Scientist: The target is NrdH-redoxin, a small bacterial redox protein, and the binder is a nanobody.

Target sequence: MPAPRLTLLGKPGCHLCDDARAVVLEVAGERGLELEERDILQDPELLDRYAEEIPVLLIDDRVHTIWRVDPERLRRALDEREASA

Starting nanobody, numbered sequentially along the chain: EVQLVESGGGLVQPGGSLTLSCAASGFTYIPEYMAWYRQAPGKKRELVAGIDIGGGTKYMDSVKGRFTISRDNAKNSVYLQMNSLRAEDTAVYYCATIEPDSVLLGGGPVFSLWGQGTLVTVSS

Predicted structure:
Amino acid sequence: MPAPRLTLLGKPGCHLCDDARAVVLEVAGERGLELEERDILQDPELLDRYAEEIPVLLIDDRVHTIWRVDPERLRRALDEREASA
Amino acid sequence: EVQLVESGGGLVQPGGSLTLSCAASGFTYIPEYMAWYRQAPGKKRELVAGIDIGGGTKYMDSVKGRFTISRDNAKNSVYLQMNSLRAEDTAVYYCATIEPDSVLLGGGPVFSLWGQGTLVTVSS
């Protein structure tokens, strides 16, 4: 099973995005995982589609959470992915 | 099957109040996120308010202080209390949720299940 891919959609100047990033980096760091960040302002399609739901955290391209990240819920989701392997 | 049914829309005078309800039926789980969106004629659908399973909320700026979102997890229902209504609040209001395992970067929406909408008209 390849390592889970974590993607955070957000934009500069977004306080919720900054808070979400900090939580995701903490949990990802515990597991040696990398975080891919996507700035929706650099992609008109992403901006048009997702501007109101950011920050959006994806695990393997699937929505895990929006707006806020709960570290324990994220840990459980990553554990459940590994157990399903 | 799973569905969301909105109710409570209608005609109301400026400055008036209205309560929208959304009943979730057929769910075997409590949705993590519920939201109200609205769409006025000729405009893009926009987020009005959202609520997570723990009661955390988010509001668009123009409704903050006037609208209150709430949920009753035992009934799988979400509500929108709208006070101090203005003409620009006129729209079809939709209830929405995020289904488990929704794939996003294939071009899909974040909120993947939607109701049919209820019309709110704010006019004298």

What is the site like?

Colleague: It spans charged helical residues such as the target's E52 and E53, nonpolar strand residues L58, V63 and I66, and a loop bearing W67. The nanobody meets it with its framework and all three CDR loops. Every structure and binding outcome here is computed, with nothing measured.

Scientist: Each step changes the baseline, the best design so far. What about G107D in CDR3, where the glycine backbone hydrogen-bonds to target R49?

Colleague: That is predicted to weaken binding, so glycine stays. Aspartate only grazes target R49, and neighboring loop contacts shift. The loop may need glycine's flexibility more than an opposite charge.

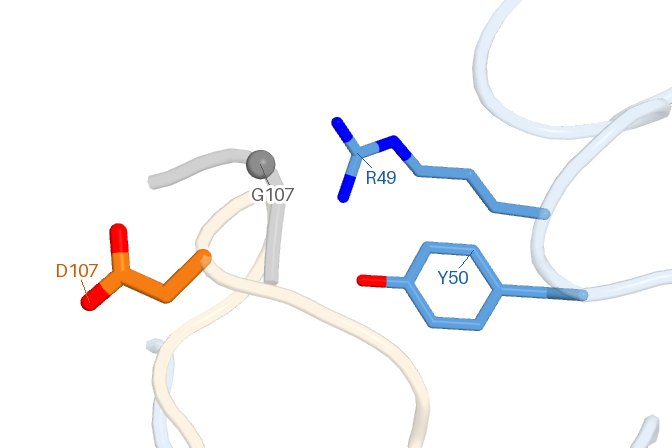
G107D beside target R49 and Y50, with the old side chain gray, the new one orange and target residues blue. Here and below, any dashes link polar atoms that lie close in one sampled model; the text counts only contacts that most of the models share.

Scientist: And D101G, also in CDR3? The aspartate just brushes target R62.

Colleague: Predicted binding is about the same, and the baseline stands. Glycine is equally peripheral, suggesting that the acid contributes little.

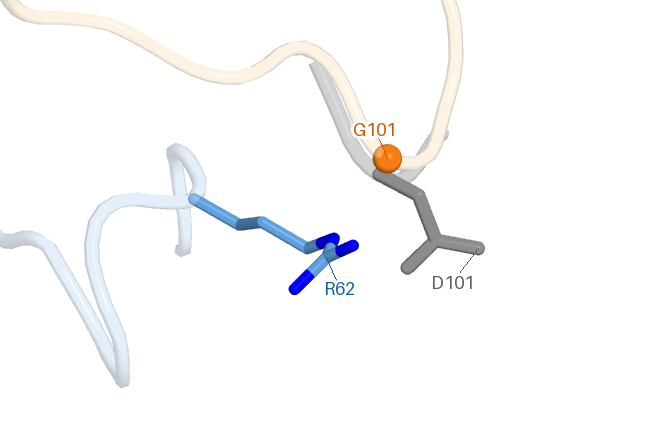
D101G near target R62.

Scientist: In CDR1, E32 lies against target R73 and forms a salt bridge with it. What does E32W do?

Colleague: It is expected to bind about as well, so it isn't adopted. Tryptophan loses the salt bridge but still rests on the arginine. An aromatic face can attract a positive charge, which may compensate.

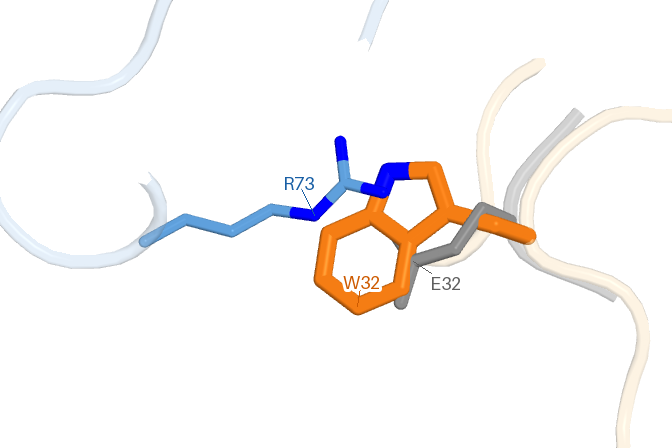
E32W beside target R73.

Scientist: CDR3's F111 sits against target E53, I66 and W67. How does F111Y fare?

Colleague: It is expected to be a much weaker binder and is dropped. No reliable bound arrangement emerges, so there are no new contacts to read. Possibly the added hydroxyl lacks room or a hydrogen-bond partner.

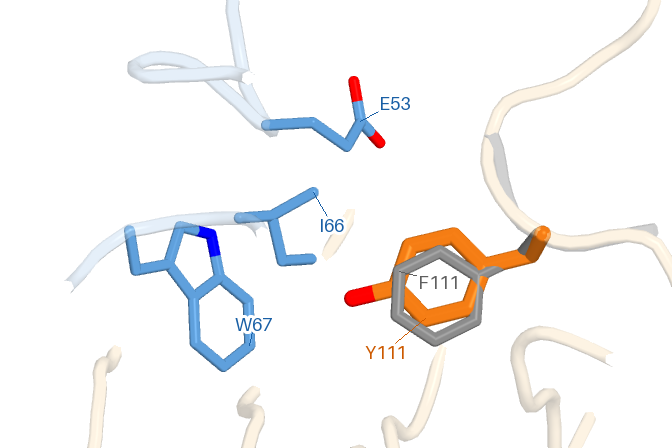
F111Y with target E53, I66 and W67.

Scientist: Back at the binder's salt bridge to target R73, what about E32L?

Colleague: Weaker binding is predicted, so glutamate remains. Leucine hardly reaches the arginine, and binder I98 loses contact with target V63 and I66. Having neither a charge nor an aromatic ring, leucine probably offers arginine little.

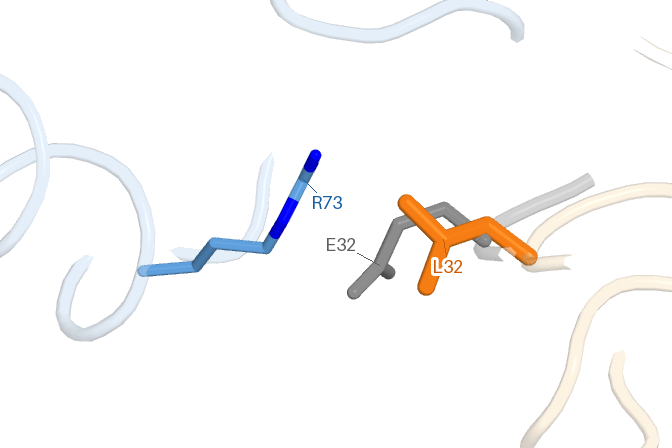
E32L beside target R73.

Scientist: V103 in CDR3 leans on target R62. What happens with V103T?

Colleague: This replacement is predicted to strengthen binding and enters the baseline. Threonine hydrogen-bonds to the backbone of target D61, although binder V110 loses contact with target I66. The likely benefit is a polar group on a side chain shaped much like valine.

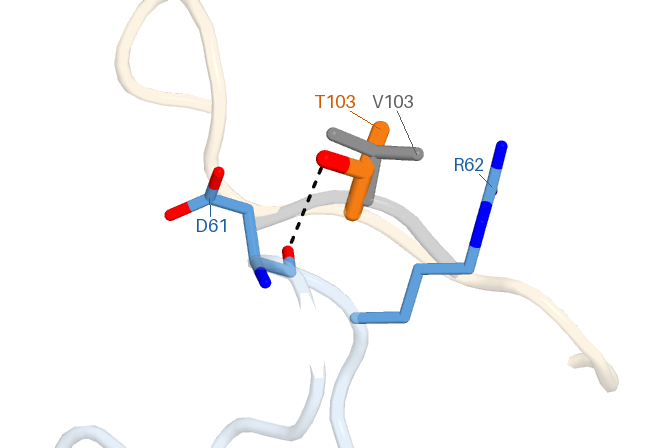
V103T with target D61 and R62.

Scientist: G56 in CDR2 has no consistent contact with the target. What about G56F?

Colleague: It is expected to be a stronger binder and is carried forward. The ring reaches target L16, W67 and R68. That new packing seems to outweigh the loss of hydrogen bonds to target T65 and R68 and of binder L47's contact with target W67.

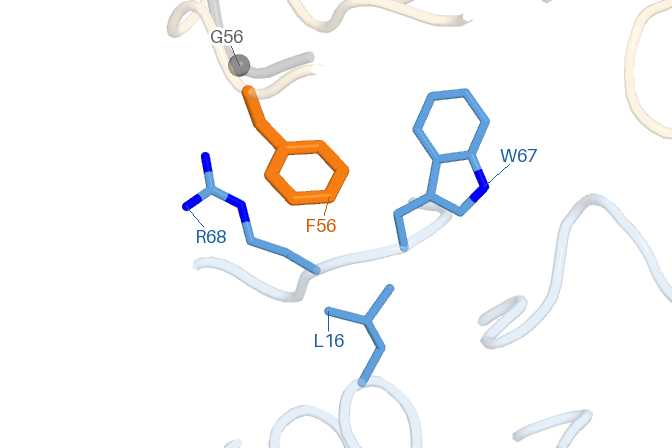
G56F with target L16, W67 and R68.

Scientist: Y33 in CDR1 touches target T65, I66 and W67 and hydrogen-bonds to that isoleucine's backbone. How about Y33D?

Colleague: Expected binding hardly changes, and tyrosine stays. Aspartate retains only the packing with target I66, while binder L47, S102 and V110 gain contacts with target W67, V63 and I66, respectively. These may offset the missing ring.

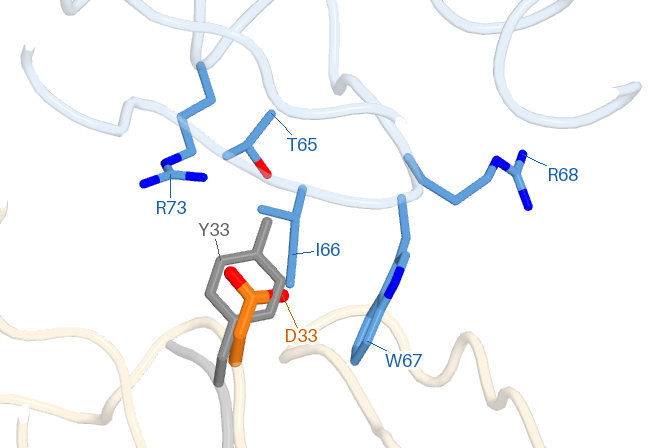
Y33D with target T65, I66, W67, R68 and R73.

Scientist: CDR3's S102 shares a backbone-to-backbone hydrogen bond with target V63. What does the step to S102T bring?

Colleague: Stronger predicted binding, so it joins V103T and G56F in the baseline. Threonine keeps the bond and also nestles against that valine. Its extra methyl group probably supplies useful nonpolar contact.

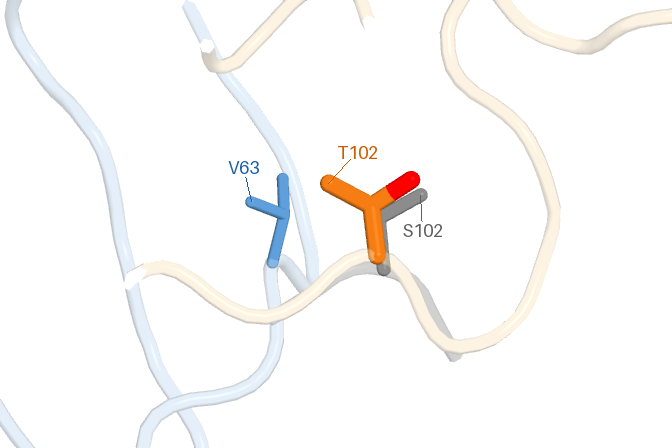
S102T beside target V63.

Scientist: Binder E32 still pairs with target R73. What about E32Y?

Colleague: It is expected to be a comparable binder, leaving the baseline unchanged. Tyrosine lies against the arginine without a salt bridge, and hydrogen bonds to target T65 and R49 return elsewhere. As with tryptophan, a ring seems able to stand in for the charge.

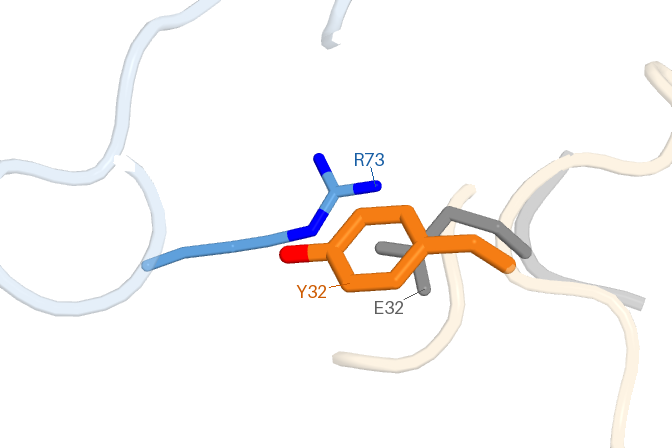
E32Y beside target R73.

Scientist: K58 in CDR2 touches target W67 and hydrogen-bonds to the backbone of target E52. And K58M?

Colleague: Binding is predicted to hold roughly steady, so lysine stays. Methionine gives up the bond but contacts both L16 and W67 on the target, apparently an even trade.

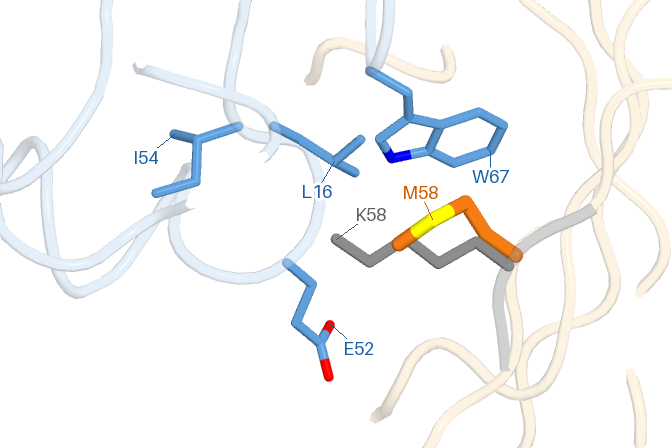
K58M with target L16, E52, I54 and W67.

Scientist: In this baseline, CDR3's G107 only skims target R49 and Y50. What does G107A do?

Colleague: It is predicted to weaken binding greatly and is set aside. Alanine skims the same residues, but target V63 now pairs with binder T103 instead of T102. Since aspartate also shifts the loop, even a small side chain here may disturb a backbone shape that glycine allows.

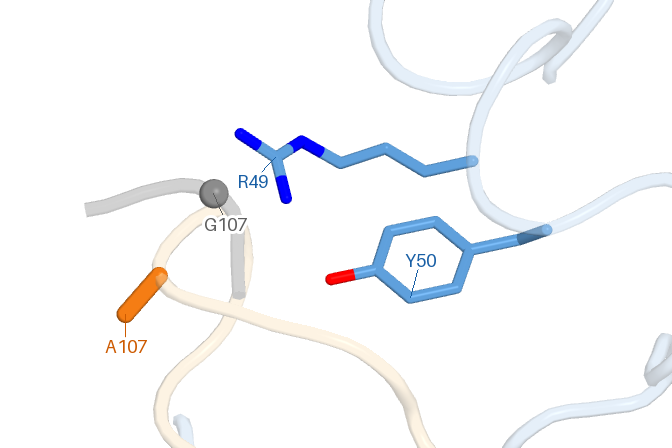
G107A near target R49 and Y50.

Scientist: L105 in CDR3 rests against target D61. How does L105Y compare?

Colleague: A far weaker binder is expected, so leucine is retained. Tyrosine contacts target L46 instead, binder T103 bonds to target R49 and Y50, and framework K44 loses its salt bridge to target D48. The larger ring seems to reposition the loop, with effects reaching the framework.

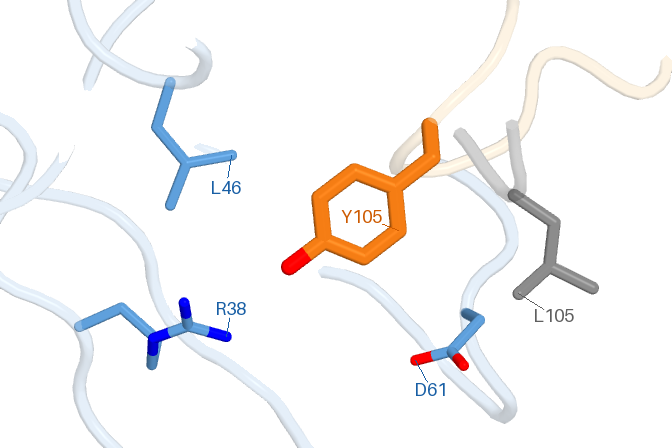
L105Y with target R38, L46 and D61.

Scientist: Its neighbor L104 fits against target Y50, L58 and V63, with a backbone hydrogen bond to target D61. What about L104Y?

Colleague: That is predicted to weaken binding sharply and isn't kept. Tyrosine preserves those contacts and adds target L9, but binder I98 and T102 lose their packing with target V63, and binder T103 loses its hydrogen bond. The extra bulk probably displaces its neighbors.

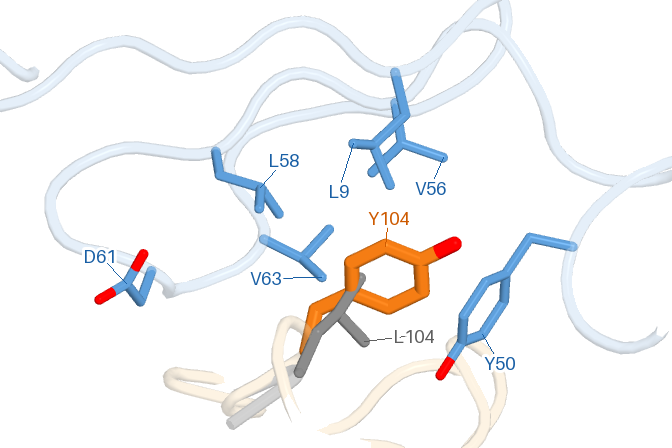
L104Y among target L9, Y50, V56, L58, D61 and V63.

Scientist: Returning to binder F111, against target E53, I66 and W67, what happens with F111N?

Colleague: Predicted binding is far weaker, and phenylalanine stays. Asparagine makes no lasting contact, and framework Y37 and K44 lose hydrogen bonds to the target. Together with the tyrosine result, this suggests a need for a fully nonpolar ring.

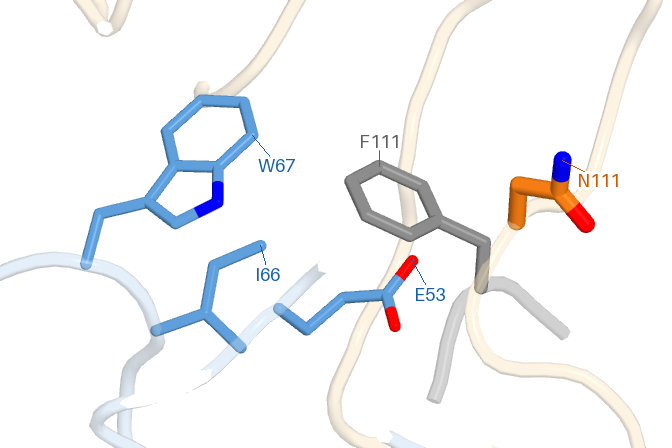
F111N with target E53, I66 and W67.

Scientist: What about L104P, replacing the CDR3 leucine that touches target Y50, L58 and V63 and bonds to target D61?

Colleague: It is expected to be a much weaker binder, so the baseline holds. Only glancing contacts with target Y50 and D61 remain. Proline has no backbone NH to donate and less reach than leucine, which likely explains losing both the bond and the packing.

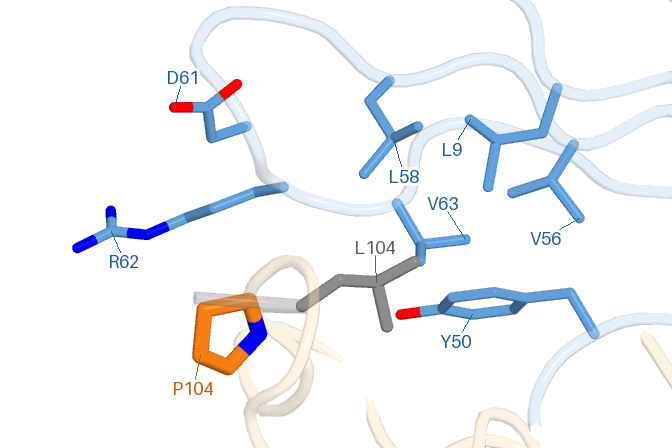
L104P among target L9, Y50, V56, L58, D61, R62 and V63.

Scientist: CDR3's V110 contacts target Y50, E53 and V63. How does V110M fare?

Colleague: The replacement is predicted to weaken binding substantially and is discarded. Methionine keeps those partners and adds target V56 and I66, while binder I98 loses target V63. Crowding is possible, but the contacts don't explain so large a drop.

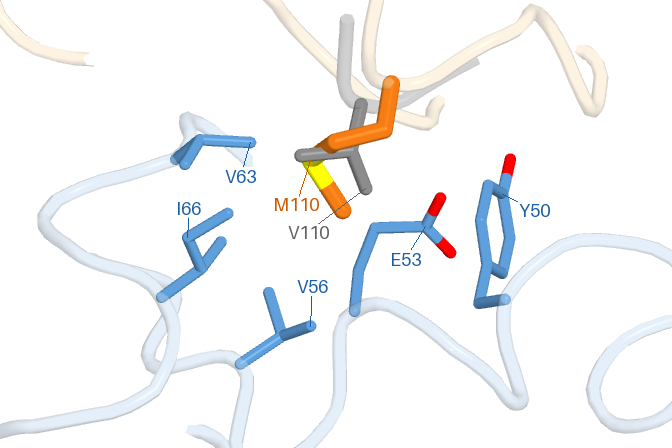
V110M among target Y50, E53, V56, V63 and I66.

Scientist: T103 in CDR3 hydrogen-bonds to the backbone of target D61. And T103P?

Colleague: A weaker binder is expected, so threonine remains. Proline leans on target R62, as the original valine does. Both lack a hydroxyl, which supports the idea that threonine's hydrogen bond matters.

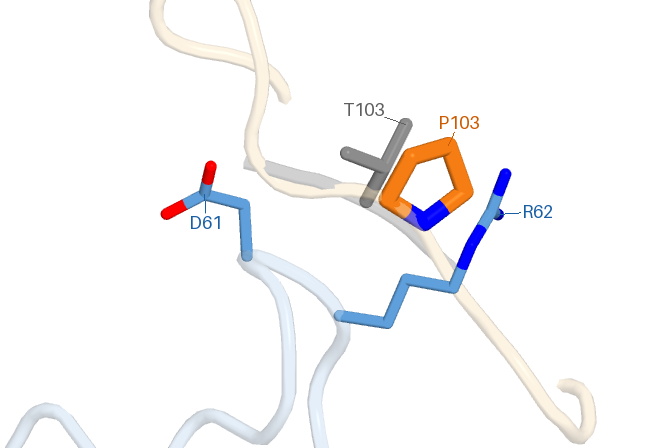
T103P with target D61 and R62.

Scientist: What does L104F do to the binder leucine's seat on target Y50, L58 and V63?

Colleague: It is predicted to weaken binding greatly, and leucine stays. Phenylalanine keeps the backbone bond and reaches target L9 and L46, but neither it nor binder T102 now packs against target V63. As with tyrosine, the ring seems to fit at its neighbors' expense.

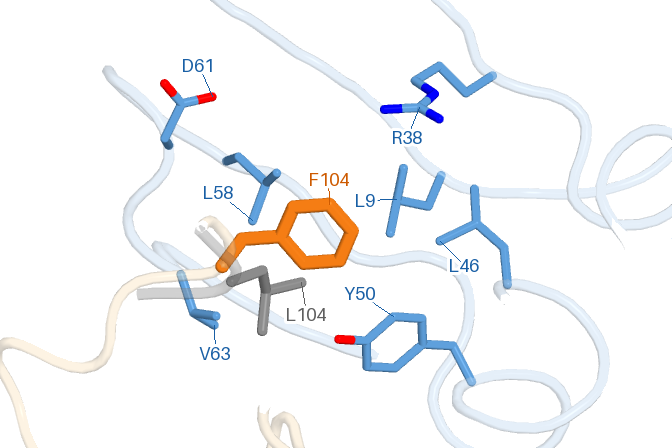
L104F among target L9, R38, L46, Y50, L58, D61 and V63.

Scientist: Which design is best overall?

Colleague: The one carrying G56F, S102T and V103T, which is expected to be a much stronger binder than the starting nanobody.

Its sequence: EVQLVESGGGLVQPGGSLTLSCAASGFTYIPEYMAWYRQAPGKKRELVAGIDIGGFTKYMDSVKGRFTISRDNAKNSVYLQMNSLRAEDTAVYYCATIEPDTTLLGGGPVFSLWGQGTLVTVSS

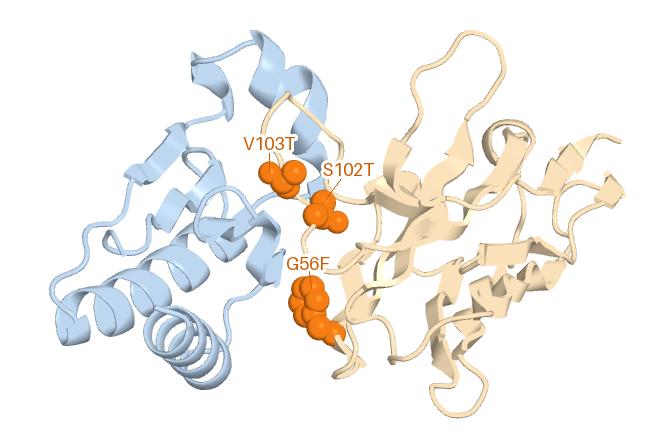
The whole final complex, with the target pale blue, the binder pale orange and the side chains from G56F, S102T and V103T as orange spheres.

Scientist: So what does this target want from a binder?

Colleague: The predictions favor a closely fitted CDR3. That means leucine at 104 against target Y50, L58 and V63, compact valine at 110, and phenylalanine at 111 against target E53, I66 and W67. Threonines suit binder positions 102 and 103, one packing with target V63 and the other bonding to the backbone of target D61. Binder L105 and G107 appear to preserve the loop's placement.

Outside CDR3, they favor phenylalanine at binder position 56, covering target L16, W67 and R68, and glutamate or an aromatic residue at 32, facing target R73. Binder positions 33 and 58 tolerate aspartate and methionine, respectively, without gain.

In the binder, they argue against leucine at 32, proline at 103 or 104, larger side chains at 104, 105 or 110, replacing glycine at 107, and polar groups at 111. Added bulk seems to pay where it reaches open target surface, but to cost where the fit is already close.